Changes to a nanobody against an Amycolatopsis carboxypeptidase regulatory-like domain-containing protein

Target sequence: MLFALEPTTPDAEILRMAGHREPAAAARGDEYTRSITFEGKNRTVVLTLTPSGEDTVRVDGWLAPPGALTVELRTGRGPLSTTSDERGRFAFDQVERGPVQLVVRDNGTTLTPSIVV

Starting nanobody, numbered sequentially along the chain: QVQLQQSGGGLVQAGGSLRLSCAASGRTFSIFFMGWFRQAPGKEREFVGGILWTPSIPTYADSVRGRFTISRDDAKATVYLQMNSLKPEDTAVYYCATGSGFLPGFEAEEYDIWGQGTQVTVSS

A model of the two together, with the target as the first chain:
Amino acid sequence: MLFALEPTTPDAEILRMAGHREPAAAARGDEYTRSITFEGKNRTVVLTLTPSGEDTVRVDGWLAPPGALTVELRTGRGPLSTTSDERGRFAFDQVERGPVQLVVRDNGTTLTPSIVV
Amino acid sequence: QVQLQQSGGGLVQAGGSLRLSCAASGRTFSIFFMGWFRQAPGKEREFVGGILWTPSIPTYADSVRGRFTISRDDAKATVYLQMNSLKPEDTAVYYCATGSGFLPGFEAEEYDIWGQGTQVTVSS
Repeated sequence: MLFALEPTTPDAEILRMAGHREPAAAARGDEYTRSITFEGKNRTVVLTLTPSGEDTVRVDGWLAPPGALTVELRTGRGPLSTTSDERGRFAFDQVERGPVQLVVRDNGTTLTPSIVV
Repeated sequence: QVQLQQSGGGLVQAGGSLRLSCAASGRTFSIFFMGWFRQAPGKEREFVGGILWTPSIPTYADSVRGRFTISRDDAKATVYLQMNSLKPEDTAVYYCATGSGFLPGFEAEEYDIWGQGTQVTVSS
């Protein structure tokens, strides 16, 4: 089942999980960082989840196609919002662990499935 | 460890085309993103474009979008930079690079492993 949405955008595209990668080499010093790729007809999103505190993670992301877009992360404590840069990069600091859903706002709306961070 | 070997390059007239290659060897399964950078005399290395390894998705700097194309030959672990409609301002040493991050890097500091560089010279 999809994560519950706010009332509604008629053009929503729902991405599917296309890949998951486990931690980078120890040379980066973050053995718990993992990557999740979401893919749809018109957009790919890569998220990287990095432990940042006892009960928090940092969420880094990349949008393809790139562009400066509003990106929301729906969390158990409410939505967080940021803007991706021209190259499609964005980040959310100190996200509490638990279920989250990414929302990308362009002319339409793109949603990931809910994931647990 | 990954090693990167570049080839291609040379002298070409404005409006011409060149194709650069970057062949990876070693632990190529660890590659997440391959970047292309260029450095003109007296300037810092600047991002030109790159390619996410899996799925294979290229991205480009604005100055080259529409003129340059990045592709990958999985069987050879080789990335190509096809440069069309070349301009004198494209003259630079071109480098391919990779690192261990899980996102495209757009700054040279995000990359650990570099090819040796290939000169491209575009004459008027």

All structures and outcomes here are computed predictions, and none has been measured.

Step 1. P104M+E110T changes two CDR3 residues. P104 rests on target W62 and hydrogen-bonds through its backbone to target R89, which E110 only grazes. In this variant, predicted recognition of the target is poorer, and the starting design remains the incumbent. No reliable binding mode emerges. Proline restricts the backbone, so its loss may loosen the loop, though E110T could also contribute.

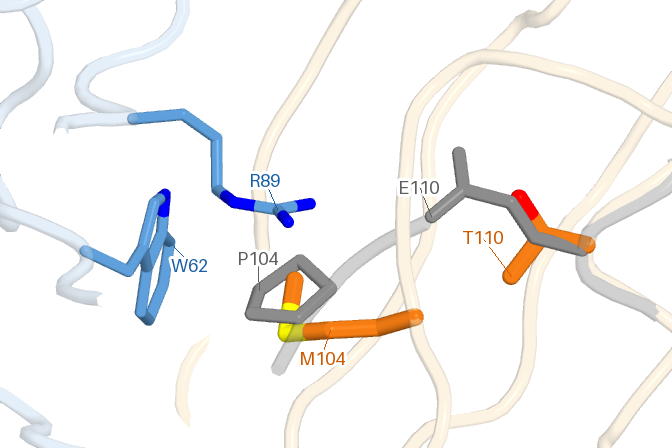
P104M+E110T is laid onto the earlier pose near target W62 and R89, with old side chains gray, new ones orange and target residues blue. Here and below, any dashes link polar atoms that lie close in one sampled model; the text follows the consensus of the predictions, so the two can differ.

Step 2. In S100Y+F102Y+F106W, S100 starts without a steady contact, F102 lies against target E22, P23 and S35, and F106 against target W62, R87 and R89. When these changes are introduced, the modelled complex is weaker. Y100 reaches target R28, Y102 moves to S35 and T48, and W106 keeps the arginines but loses W62. The larger aromatics may fit less well in CDR3.

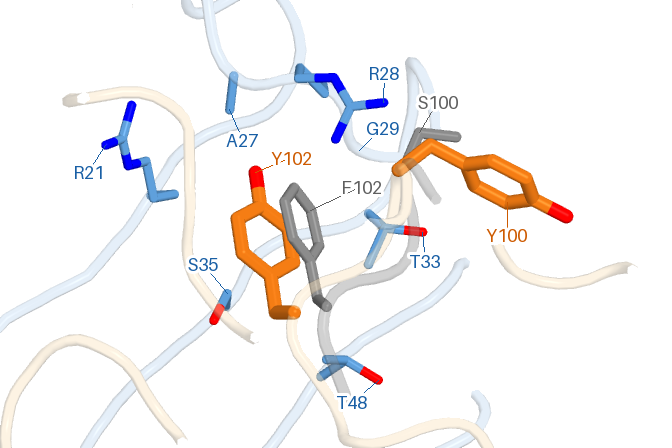
F102Y and S100Y are shown with target residues including R28, S35 and T48.

Step 3. F29E+T54E places acids in CDR1 and CDR2. F29 only brushes target R21, and T54 has no steady partner. The pair seems to enhance predicted affinity and becomes the incumbent. Both glutamates lightly touch R21, and E54 also brushes target T37. Such faint contacts do not explain the gain, although negative charge may suit this arginine-rich surface.

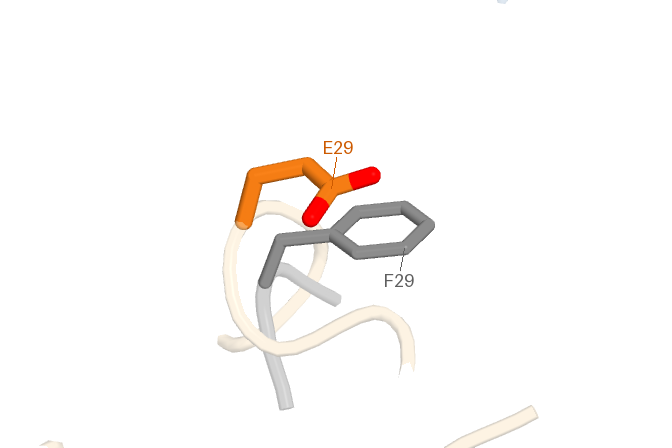
F29E is shown, with no target residue close enough to draw.

Step 4. P55N+F102N replaces P55, which sits against target T37 and E39, and F102, now against target P23, T33 and S35. The variant shows poorer predicted binding and is dropped. N55 hydrogen-bonds to E39, and the backbone of N102 bonds to target S35 and T48. Binder S30 gains a backbone bond to target R21. These polar contacts apparently fail to repay the packing lost with the two rings.

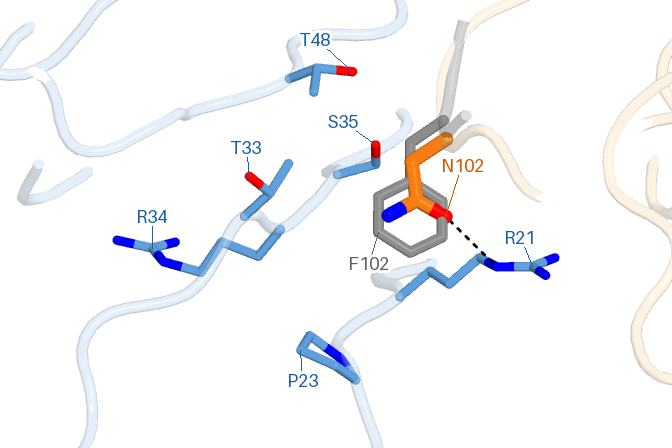
F102N is shown with target residues including P23, T33, S35 and T48.

Step 5. In W53E+I57Y+F106W, W53 has no steady contact, I57 skims target T44, W62 and A64, and F106 leans on target R87 and R89. The combination greatly weakens predicted binding, so the incumbent stays. The nanobody finds no dependable pose. F106W also appears in step 2, suggesting that tryptophan fits poorly there, but neither variant isolates it.

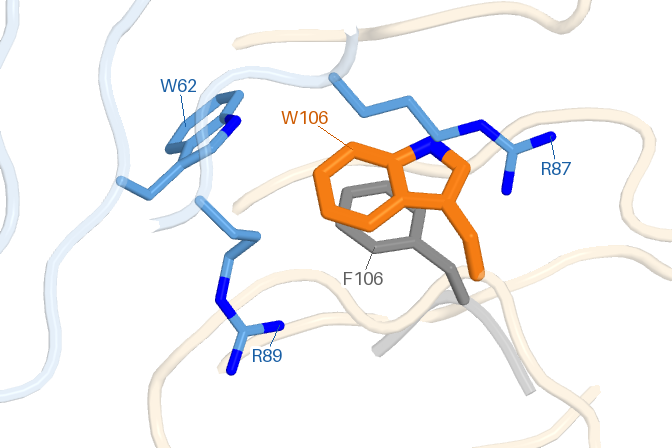
F106W is shown with target W62, R87 and R89.

Step 6. P104I+G105W alters the proline that meets target W62 and R89, along with the neighboring glycine, which has no regular contact. Relative to the incumbent, this is predicted to be strongly detrimental, and it is discarded. As in step 1, the pose is unresolved. Two bulky residues in place of a proline-glycine pair plausibly distort the turn in CDR3.

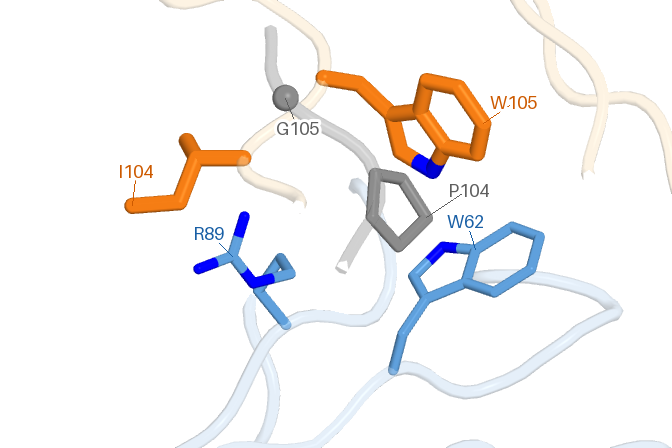
P104I+G105W is laid onto the earlier pose beside target W62 and R89.

Step 7. L103Y+G105A changes a leucine nestled among target V46, T48, D60, G61 and R89, plus the same glycine. In this variant, predicted recognition is better, making it the incumbent. Y103 packs only against T48, and A105 has no steady contact. Binder F32 gains packing and F102 a backbone bond, both with target S35, while P104 loses its bond to R89. Alanine may steady the loop, or the new S35 contacts may help, but the two changes cannot be separated.

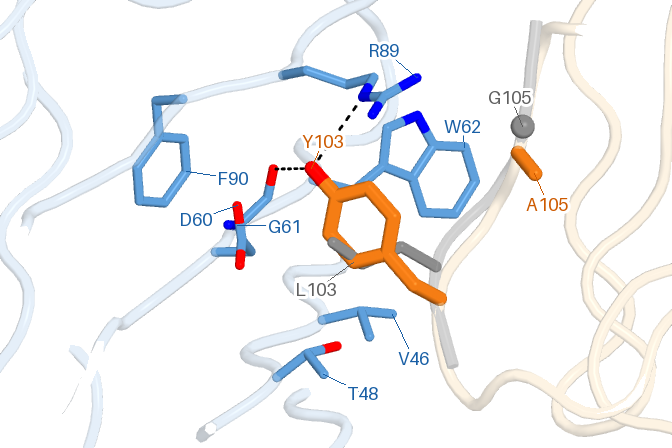
L103Y+G105A is shown with target residues including V46, T48, D60, G61 and R89.

Step 8. In E29Y+F106S, E29 starts at the edge of target R21. F106 covers target W62, R87 and R89, with a backbone bond to R87. With these changes the modelled complex is much weaker, and the incumbent stands. The pose shifts, and S106 retains only packing on R87. Y29 makes a backbone bond to R21 and binder E54 a salt bridge, but F32 leaves target S35 and V46. Serine probably cannot replace a flat ring that lies against arginines.

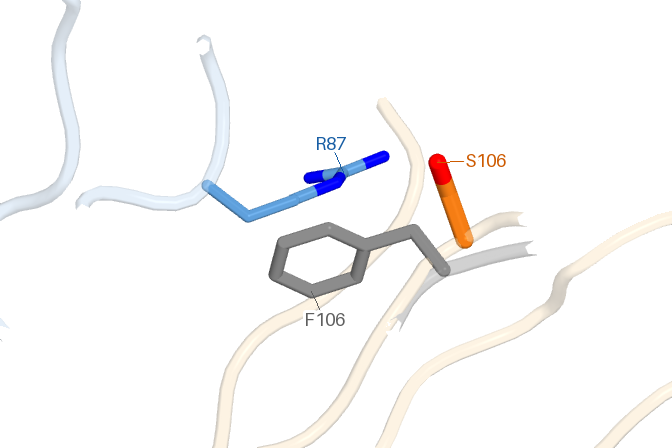
F106S is shown near target R87, with the old binder laid onto the new pose.

Step 9. T59Q+F102Y+Y103N changes three contacts. T59 touches target W62, and Y103 touches target T48. F102 lies along target R21, E22 and P23, its backbone bonded to S35 and T48. The changes seem to diminish predicted affinity sharply and are not kept. Q59 hydrogen-bonds to W62 and the backbone of target R87, and N103 bonds to T48, while Y102 loses E22 and the S35 bond. The new bonds may not offset the loss of a large nonpolar surface at 103.

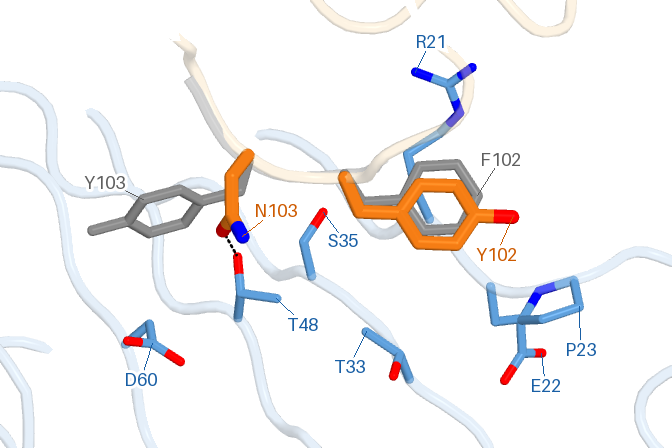
F102Y and Y103N are shown with target residues including R21, P23, S35 and T48.

Step 10. F32L+F102V swaps two rings for aliphatic side chains. F32 contacts target R21, S35 and V46, and F102 spans target R21 to P23, with backbone bonds to S35 and T48. The variant shows far poorer predicted binding and is set aside. No trustworthy pose is found. The smaller replacements may leave gaps around R21 and S35, and neither side chain can compensate with hydrogen bonds.

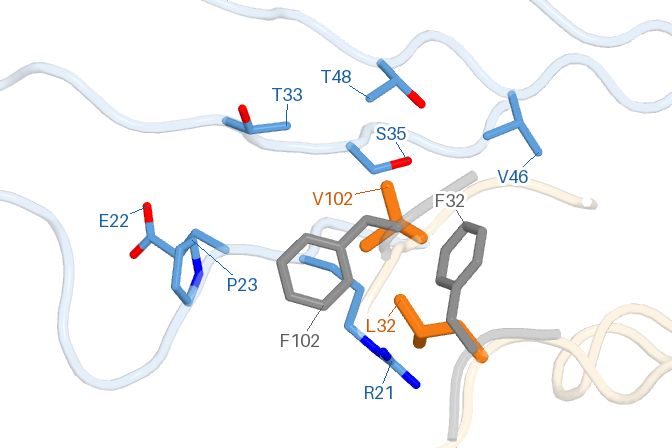
F32L+F102V is laid onto the earlier pose near target R21, P23, S35 and V46.

Step 11. F32Y+F102Q+Y103L revisits the two phenylalanines flanking target R21 and S35, and returns Y103, which touches only target T48, to leucine. This strengthens predicted binding and becomes the incumbent. Y32 packs against R21. Q102 lies on target T33 and S35, hydrogen-bonding to both backbones and to the serine itself. L103 recovers target V46, D60, G61 and R89. Binder P104 regains its bond to R89 and E29 bonds to R21, although F106 leaves W62. Glutamine may reach partners that the shorter asparagine of step 4 cannot, but credit belongs to the three changes together.

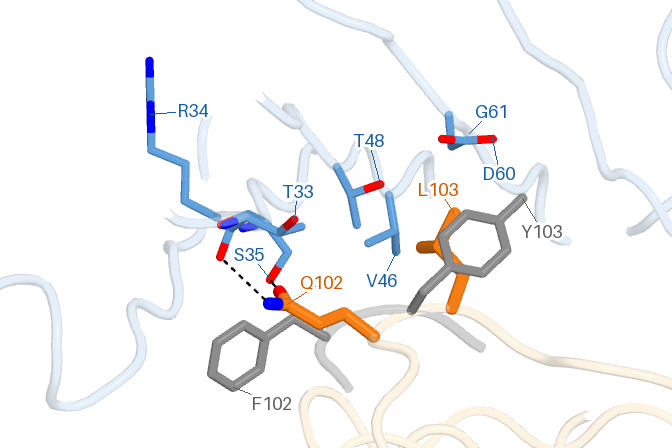
F102Q and Y103L are shown with target residues including T33, S35, V46, T48 and D60.

Step 12. R27I+W53V changes R27, which has no steady contact, and W53, which just grazes target R21. The pair is predicted to be roughly neutral for binding, so the incumbent is retained. Neither new residue holds a contact. Binder E29 and I31 lose their backbone bonds to R21, while E29 gains a salt bridge to target R28 and P55 reaches target V46. These shifts may cancel out.

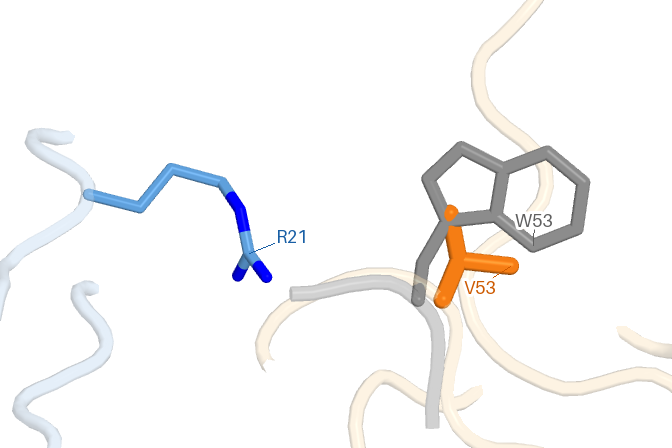
W53V is shown with target R21.

Step 13. L52F+P104K replaces two residues that rest on target W62, with P104 also bonded to target R89. In this variant, predicted recognition is much poorer, and the incumbent holds. No convincing pose forms. Phenylalanine may crowd W62, while lysine removes the proline's constraint and brings positive charge near R89.

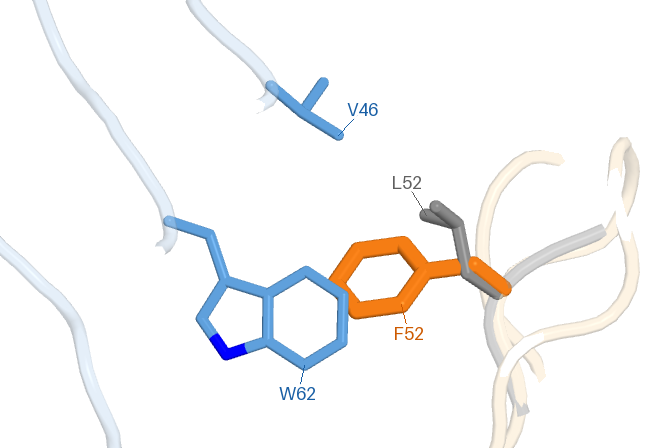
L52F is laid onto the earlier pose beside target V46 and W62.

Step 14. Y32D+T59I changes Y32, which lies against target R21, and T59, against target W62. When the pair is introduced, the modelled complex is far weaker, and the variant is dropped. D32 forms a salt bridge with R21, and I59 contacts target T44, W62 and A64. However, the pose shifts, taking binder L52 off W62, P55 off T37 and I57 off T44. The new contacts appear to come at the expense of CDR2's fit.

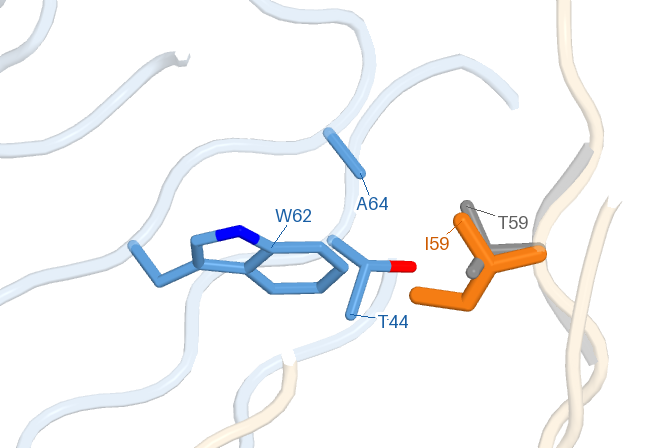
T59I is shown with target T44, W62 and A64, with the old binder laid onto the new pose.

Step 15. In S30L+Y32D+I57L, S30 starts in faint contact with target R21, Y32 packs against it, and I57 sits on target T44 and W62. The changes seem to diminish predicted affinity and are not carried forward. L30 has no steady contact, L57 keeps the same partners, and D32 again pairs with R21. Binder E29 and I31 lose their backbone bonds to R21, and Q102 its bond to target T33. With step 14, this suggests that a salt bridge does not replace the ring at 32.

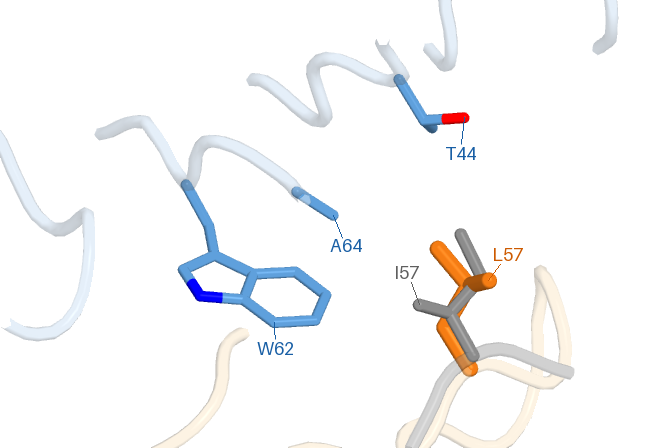
I57L is shown with target T44, W62 and A64.

Step 16. Y32V+P104S removes the ring against target R21 and the proline against target W62 and R89. The variant shows much poorer predicted binding, leaving the incumbent in place. The nanobody adopts a different pose, with V32 against target P66 and R87 and S104 lacking any steady contact. Losing supports on both sides of the site probably frees it to reorient.

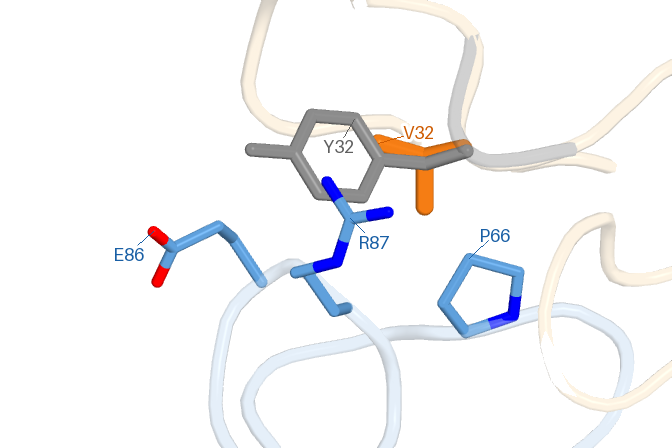
Y32V is shown near target P66, E86 and R87, with the old binder laid onto the new pose.

The best design comes from step 11. It carries F29E+F32Y+T54E+F102Q+G105A, with L103 restored, and is predicted to bind far better than the start, through a confidently modelled interface.

Final sequence: QVQLQQSGGGLVQAGGSLRLSCAASGRTESIYFMGWFRQAPGKEREFVGGILWEPSIPTYADSVRGRFTISRDDAKATVYLQMNSLKPEDTAVYYCATGSGQLPAFEAEEYDIWGQGTQVTVSS

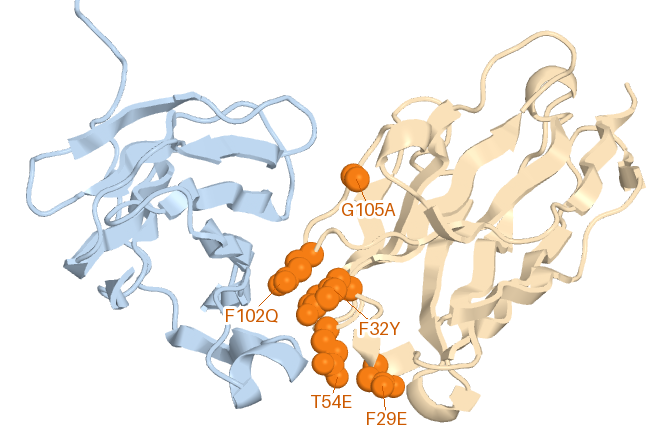
The final complex is shown with the target pale blue, the binder pale orange and the changed side chains as orange spheres.

For this target, the predictions favor a CDR3 fitted closely to its strands. Binder position 102 suits a glutamine that hydrogen-bonds to target T33 and S35. Position 103 takes a large hydrophobic residue, with leucine contacting more than tyrosine around target V46 and T48. P104 meets target W62 and R89, a small residue follows at 105, and F106 lies against target R87 and R89. In CDR1, an aromatic at 32 and the backbone of E29 and I31 hold target R21, and acids at 29 and 54 are favored as a pair. In CDR2, compact L52, I57 and T59 surround target W62, while P55 meets T37.

The predictions argue against replacing P104 or F106, putting tyrosine, asparagine or valine at 102, and giving up the ring at 32. Each of these was tried only alongside other changes, so the individual assignments are inferences. Extra hydrogen bonds or salt bridges are not favored when they cost packing or shift the pose.